User: What is the target, and where does the binder sit?

Advisor: It is a DUF4325 domain-containing protein from Bacteroides, possibly just one domain of it. The binder, a 115-residue nanobody, sits on a patch of helices and adjoining loops. All structures and binding effects here are computed; none is measured.

User: These are the sequences, each numbered sequentially rather than by an antibody scheme.

Target: MEKNRLAIQLTAAHRGVGSTLFTGRPEGRKVREELKLDEMDQKDYEYNVYIPSGTTSINASFFLGLFFNSIKALGSVDTFKKKYLIDLSQVEKPLRPFIERNLKECFRKAENEMNDSTGLD

Starting nanobody: QVQLVESGGALVQPGGSLRLSCAASGFTSSIYNMRWYRQAPGKEREWVAGMNVGSGVTSYEDSVKGRFTISRDDARNTVYLQMNSLKPEDTAVYYCNVVRRGDYWGQGTQVTVSS

Predicted complex (target, then binder):
Amino acid sequence: MEKNRLAIQLTAAHRGVGSTLFTGRPEGRKVREELKLDEMDQKDYEYNVYIPSGTTSINASFFLGLFFNSIKALGSVDTFKKKYLIDLSQVEKPLRPFIERNLKECFRKAENEMNDSTGLD
Amino acid sequence: QVQLVESGGALVQPGGSLRLSCAASGFTSSIYNMRWYRQAPGKEREWVAGMNVGSGVTSYEDSVKGRFTISRDDARNTVYLQMNSLKPEDTAVYYCNVVRRGDYWGQGTQVTVSS
Repeated sequence: MEKNRLAIQLTAAHRGVGSTLFTGRPEGRKVREELKLDEMDQKDYEYNVYIPSGTTSINASFFLGLFFNSIKALGSVDTFKKKYLIDLSQVEKPLRPFIERNLKECFRKAENEMNDSTGLD
Repeated sequence: QVQLVESGGALVQPGGSLRLSCAASGFTSSIYNMRWYRQAPGKEREWVAGMNVGSGVTSYEDSVKGRFTISRDDARNTVYLQMNSLKPEDTAVYYCNVVRRGDYWGQGTQVTVSS
């Protein structure tokens, strides 16, 4: 039986007034706090993270502010991906390939930041 | 070598209390996350409580909230689970889980709540 995924909705307000971009590491940390992701990381649920309509870009700084502490708390990018599915169904179809490319870069930078603490565990 | 050793499991009567300990050794850097899980016979292992080490935020499974408390002693690298108002349905093997670049598990400690 497949697990039901709970919804996490990102909103246009999380981008700021008039913006189509998610950007800024402090802005990502603020959204993390509002969504209470420290608590969600602990619970034995899986989540769909919906990217809102009108989004044209997700900057890696924002992504890391939002999710890097989840990646740490879960121990790896692979474990994070199993728990948090980033869902582009609300994003306009022509924009989805650009957001997908943004997300690949976000995960690459998250992997690099995880690896930068090599040698000291 | 990284090792986790749980202790404190016992037979107790309903309404009683226990304190479980998980002693962590072999870690040379920060631990990211600390959790307790439990597994009753014939059931899947289930999450009970967790603590994000960086933020200090604790979380609990609904059926234990208000009865169980997770805490940490940084000086001894030890995680505790204080279990109050124990019920027969709390009977399980309790496992410590520590996260640092992947995760580590203890061997478990048996808690039995029975009159």

What holds them together?

Advisor: The binder's Asn33, Trp47 and Ser59 gather around the target's Gln42, and its Ser55 and Val57 meet Asp38. Its Tyr32, Asn33, Val99 and Gly102 follow the target from Lys72 to Gly75. This is the first working design. Swaps are always in the binder.

User: In CDR3, Arg101 only grazes the target's Gly75 and Thr118. What does Arg101Leu do?

Advisor: Predicted affinity falls, and the variant has no reliable pose. Such faint contacts do not explain the loss.

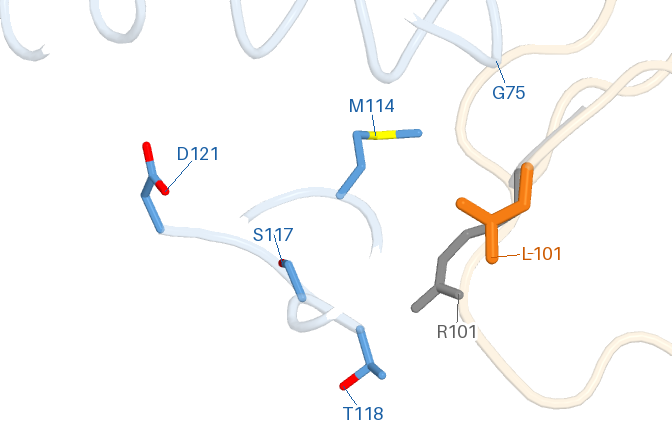
Arg101Leu near the target's Gly75 and Thr118, with the old side chain gray, the new one orange and target residues blue. Dashes in these pictures mark polar contacts in a single prediction; a bond that most other predictions lack is treated as absent in the text.

User: Neighboring Gly102 forms a backbone hydrogen bond with the target's Gly75. What about Arg101Pro/Gly102Pro?

Advisor: The pair is predicted to weaken binding sharply, leaving the placement uncertain. Proline stiffens a loop and lacks a backbone NH, so it may disrupt that bond, though neither swap can be blamed alone.

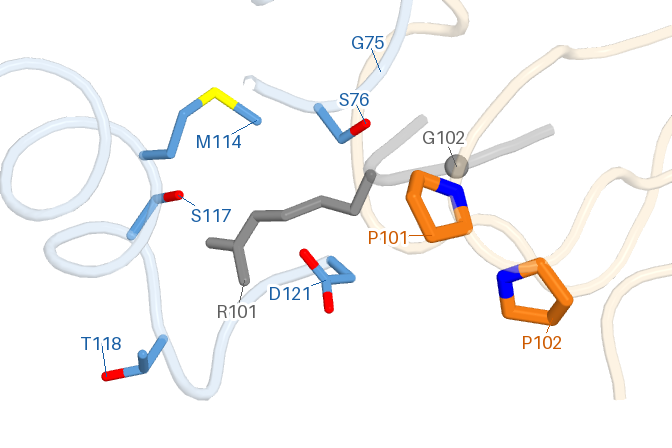
Arg101Pro/Gly102Pro overlaid on the earlier pose, near the target's Gly75 and Ser76.

User: Val57 in CDR2 rests against the target's Asp38. How does Val57Lys fare?

Advisor: It is far inferior by the score, with no dependable pose. Lysine complements aspartate in charge, but may fit poorly where compact valine sat.

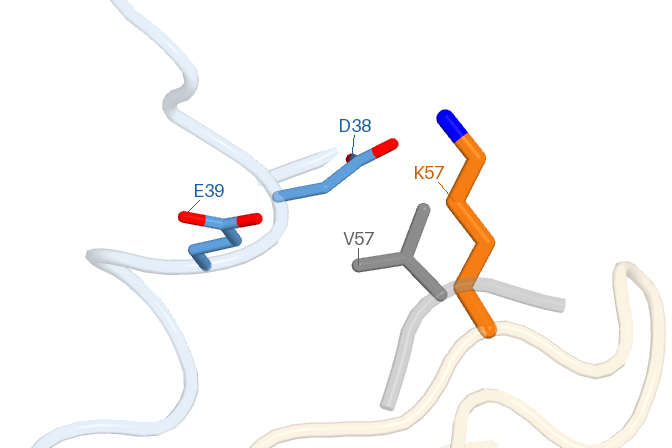
Val57Lys overlaid on the earlier pose, beside the target's Asp38 and Glu39.

User: Ser55 hydrogen-bonds to that same Asp38. And Ser55Arg?

Advisor: Predicted affinity drops steeply, and no clear pose emerges. A short-range hydrogen bond is probably hard to reproduce with so long a side chain.

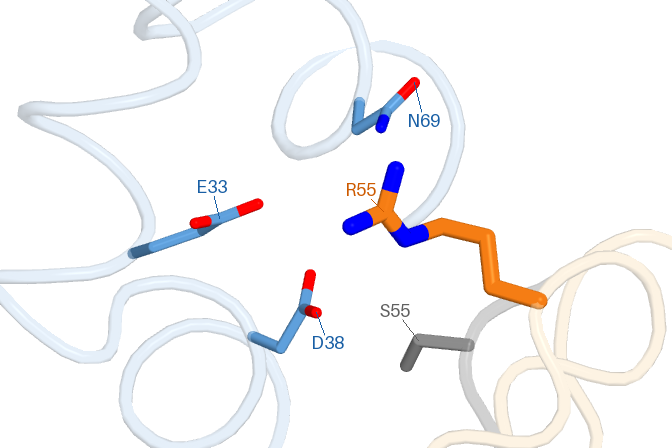
Ser55Arg with the target's Glu33, Asp38 and Asn69.

User: Also in CDR2, Gly50 brushes the target's Gln42, while Asn52 brushes Asp38, Gln42 and Ala73. What comes of Gly50Arg/Asn52Tyr?

Advisor: The modelled interface deteriorates badly, and the binder finds no settled position. Both swaps add bulk near Gln42, so either could cause crowding.

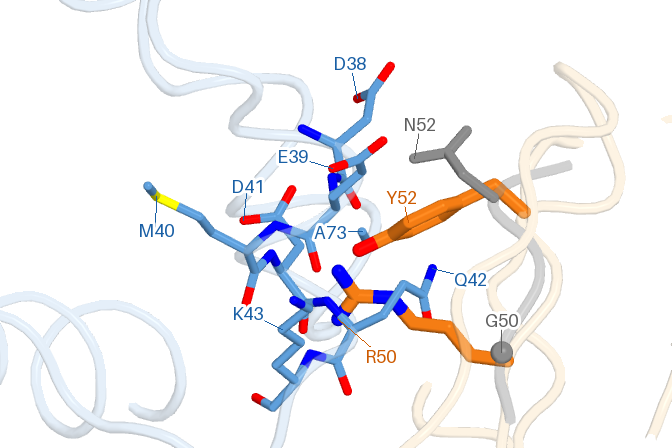
Gly50Arg/Asn52Tyr overlaid on the earlier pose, near the target's Asp38, Gln42 and Ala73.

User: Ile31 in CDR1 has no consistent contact, and Val57 lies against the target's Asp38. What about Ile31Phe/Val57Thr?

Advisor: Predicted affinity rises greatly, and this becomes the working design. The pose shifts: Phe31 packs against the target's Asn69, Lys72 and Ala73, and Thr57 makes a backbone hydrogen bond to Gln42. The binder's Thr28 gains hydrogen bonds to Leu120 and Asp121 in the target's tail, while Asn33 loses its bond to Ala73. The ring plausibly covers unused surface, but this variant cannot apportion credit between the swaps.

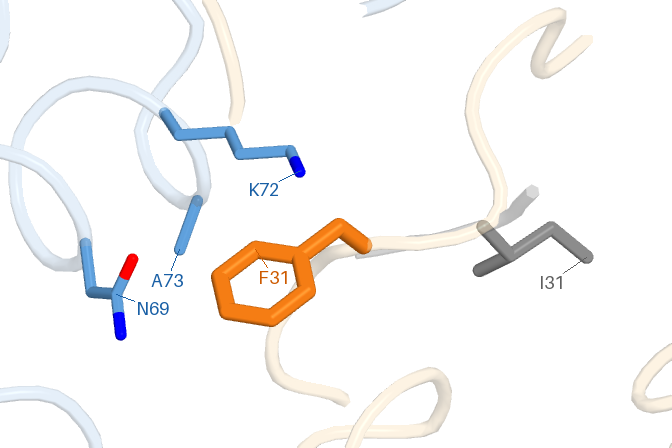
Ile31Phe with the target's Asn69, Lys72 and Ala73.

User: Ser59 now touches the target's Glu39 and hydrogen-bonds to Gln42. Arg101 bonds to the backbone of Leu74 and Gly75 and lies against Gly75 and Ser76. How does Ser59Gln/Arg101Thr compare?

Advisor: It is much inferior by the score and lacks a trustworthy pose. Glutamine may be too long for serine's bonds, or threonine too short for arginine's contacts.

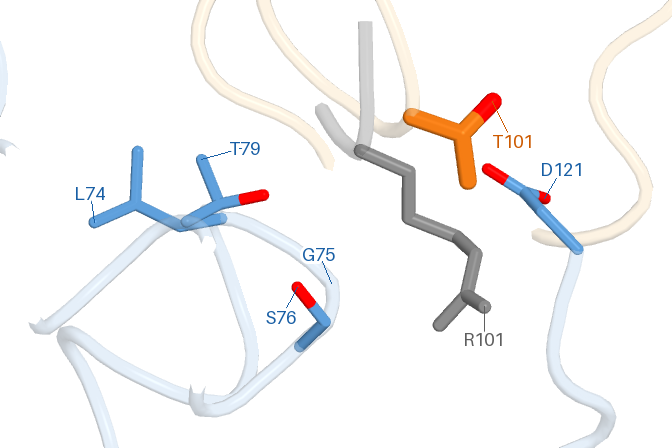
Arg101Thr overlaid on the earlier pose, near the target's Leu74, Gly75 and Ser76.

User: Arg35 in CDR1 packs against the target's Gln42 and hydrogen-bonds to the backbone of Gln42 and Lys43, close to the like-charged Lys83. What does Arg35His do?

Advisor: It is predicted to weaken binding severely, with no convincing pose. Histidine probably cannot reach those backbone carbonyls, which would outweigh any relief from repulsion.

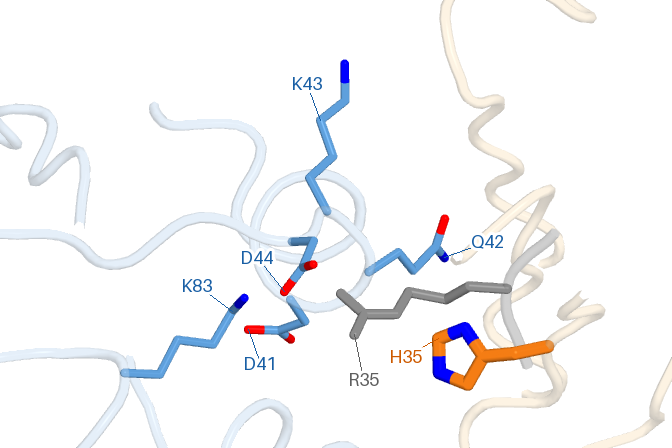
Arg35His with the target's Gln42, Lys43 and Lys83.

User: Phe31 covers the target's Asn69, Lys72 and Ala73. What happens with Phe31Leu?

Advisor: Predicted affinity falls. Leu31 makes no lasting contact and the pose shifts: the binder's Thr28 releases the tail, while Tyr32 and Asn33 return to the target's Lys72 and Ala73. Since isoleucine also failed to engage, the broad aromatic ring seems to matter beyond hydrophobicity alone.

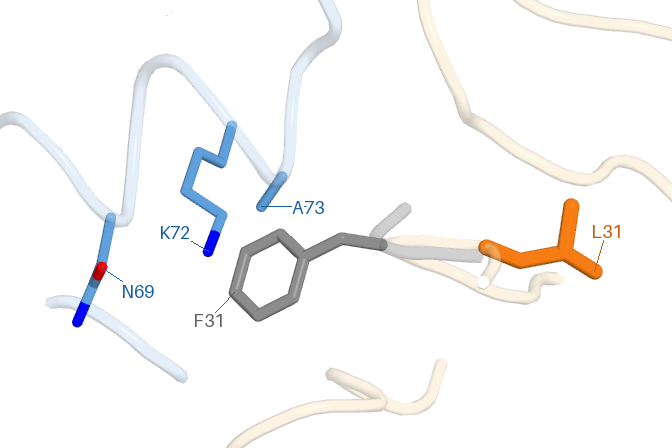
Phe31Leu with the target's Asn69, Lys72 and Ala73.

User: Phe31Asn/Thr57His changes that ring together with Thr57, whose backbone bonds to the target's Gln42. What results?

Advisor: The modelled interface deteriorates greatly. Asn31 touches only the target's Lys72. His57 keeps the backbone bond, adds another to Gln42 and meets Asp38 and Glu39, but the binder's Arg35 loses its bond to Lys43 and Arg101 leaves Ser76. Losing the ring likely contributes; histidine's share is unclear.

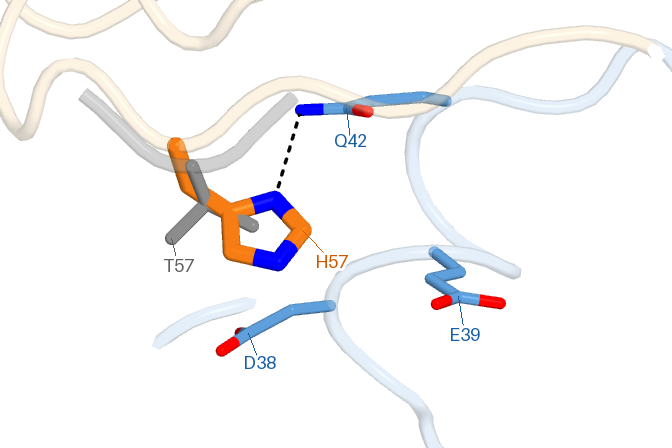
Thr57His with the target's Asp38, Glu39 and Gln42.

User: In CDR1, Ser29 skims the target's Gly119 and Asp121, and Asn33 packs and hydrogen-bonds with Gln42. What about Ser29His/Asn33Ile?

Advisor: This variant is inferior by the score, despite new contacts. His29 bonds to the target's Asp121, and Ile33 lies against Asp41, Gln42, Ala73 and Leu74. The binder's Arg35 gains a salt bridge to Asp44, and Asn52 engages Asp38 and Gln42. Losing Asn33's hydrogen bond, along with Thr28's bonds to the tail, may cost more, but the cause is unresolved.

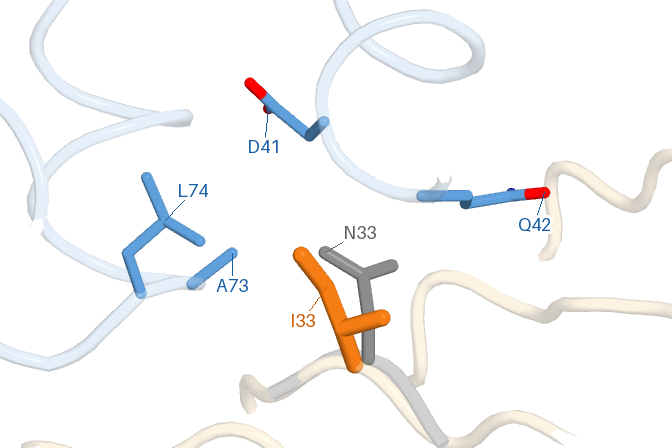
Asn33Ile with the target's Asp41, Gln42, Ala73 and Leu74.

User: Thr58 in CDR2 hardly touches the target's Gln42. And Thr58Pro?

Advisor: Predicted affinity plunges, and no firm pose remains. Proline may distort the backbone through which the binder's flanking Thr57 and Ser59 hold Gln42.

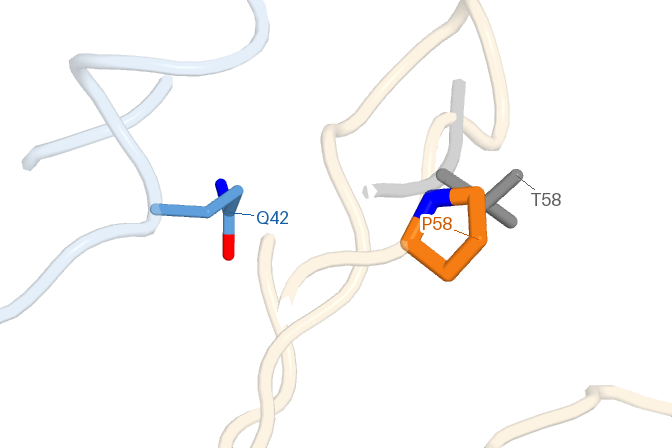
Thr58Pro beside the target's Gln42.

User: Tyr32 now just grazes the target's Ala73. Arg100 in CDR3 lies against Leu74, Gly75 and Asp121, forming a salt bridge with the aspartate. How does Tyr32Lys/Arg100Lys fare?

Advisor: It is predicted to weaken binding greatly, and its pose is unreliable. Keeping the charge at 100 is not enough here. Lysine at 32 might be repelled by the target's Lys72, though the two effects cannot be separated.

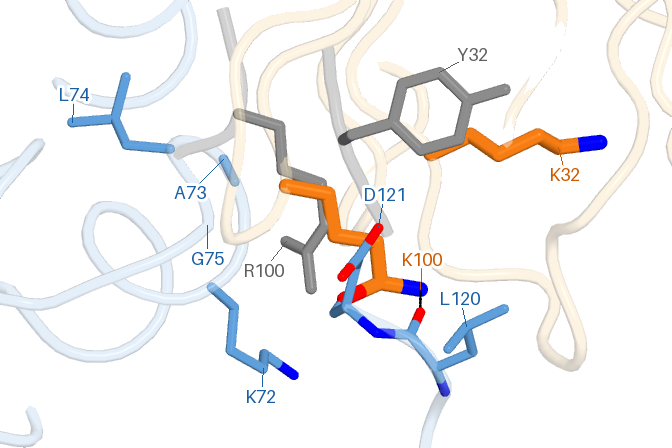
Tyr32Lys/Arg100Lys with the target's Lys72, Ala73, Leu74 and Asp121.

User: Asn33 and Arg35 both hold the target's Gln42, and Arg35 also bonds to Lys43. What does Asn33Ser/Arg35Ser do?

Advisor: The modelled interface deteriorates sharply as the pose shifts. Ser33 bonds to the target's Ala73 instead, and Ser35 has no stable partner. The binder's Phe31 leaves Asn69, Thr28 loses bonds to the tail, and Lys65 nears the like-charged Lys43. Renewed contacts from Tyr32 and Ser55 do not compensate. The serines are probably too short to hold Gln42.

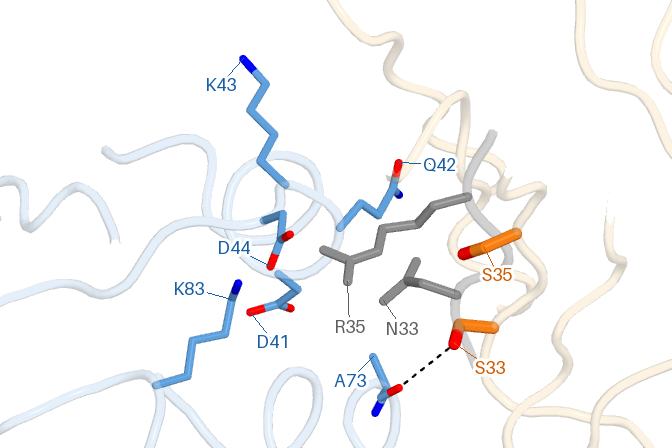
Asn33Ser/Arg35Ser with the target's Gln42, Lys43 and Ala73.

User: Gly50 has only a light contact with the target's Gln42. What about Gly50His?

Advisor: Predicted affinity falls a long way, with no credible pose. Together with the earlier variant carrying arginine here, this suggests little room for a large side chain.

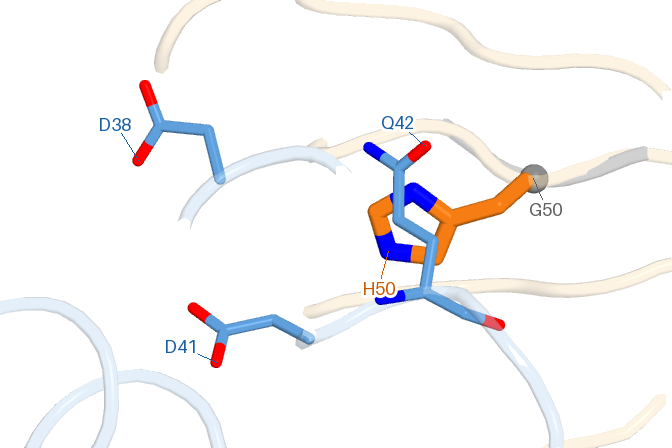
Gly50His overlaid on the earlier pose, near the target's Asp38, Asp41 and Gln42.

User: Arg100 has its salt bridge to the target's Asp121 and rests on Leu74 and Gly75. What does Arg100Phe do?

Advisor: It is predicted to strengthen binding and becomes the working design. Phe100 packs against the target's Ala73, Leu74 and Gly75. The binder's Trp47 gains contact with Asp44, and Arg101 a backbone hydrogen bond to Thr79. The salt bridge and Thr28's bonds to the tail disappear, so covering this nonpolar patch seems worth more than holding the tail.

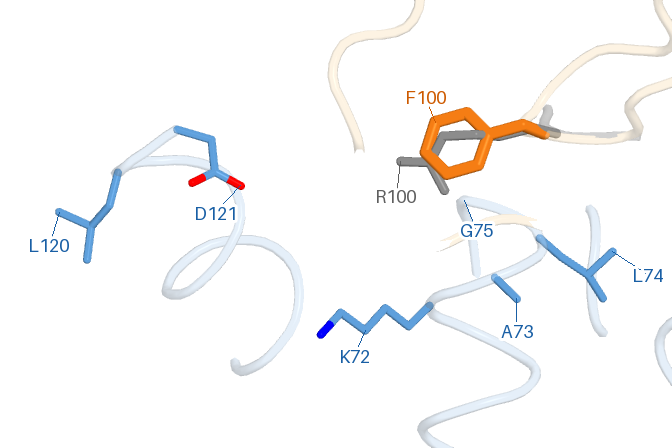
Arg100Phe with the target's Ala73, Leu74, Gly75 and Asp121.

User: Which design is best overall?

Advisor: The one carrying Ile31Phe/Val57Thr/Arg100Phe. It is far superior to the start by the score, and its interface is predicted with confidence.

Final nanobody: QVQLVESGGALVQPGGSLRLSCAASGFTSSFYNMRWYRQAPGKEREWVAGMNVGSGTTSYEDSVKGRFTISRDDARNTVYLQMNSLKPEDTAVYYCNVVFRGDYWGQGTQVTVSS

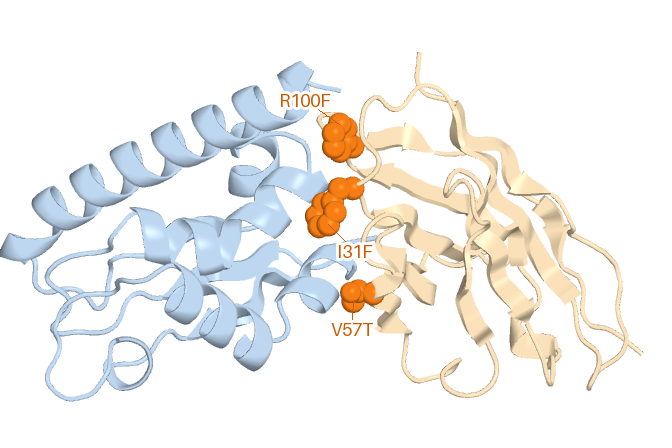
The final complex, with the target pale blue, the binder pale orange and side chains that differ from the start as orange spheres.

User: So what does this target want from a binder?

Advisor: The predictions favor aromatic rings at binder positions 31 and 100, covering the target's Asn69 and Lys72 through Gly75. Beside them, the binder's Val99 packs against Leu74, and Arg101 hydrogen-bonds to Leu74, Gly75 and Thr79.

They also favor surrounding the target's Gln42 with hydrogen-bonding partners: Asn33, a long arginine at 35, and compact Thr57 and Ser59. From the framework, Trp47 covers the target's Gln42 through Asp44, Tyr37 bonds to Asp44, and Glu44 touches Met1.

They disfavor bulk at binder position 50, shorter residues at 35, proline at 58 or across 101 and 102, and long positive side chains at 55 or 57, despite the target's nearby Asp38. Bonds to the target's tail appear dispensable.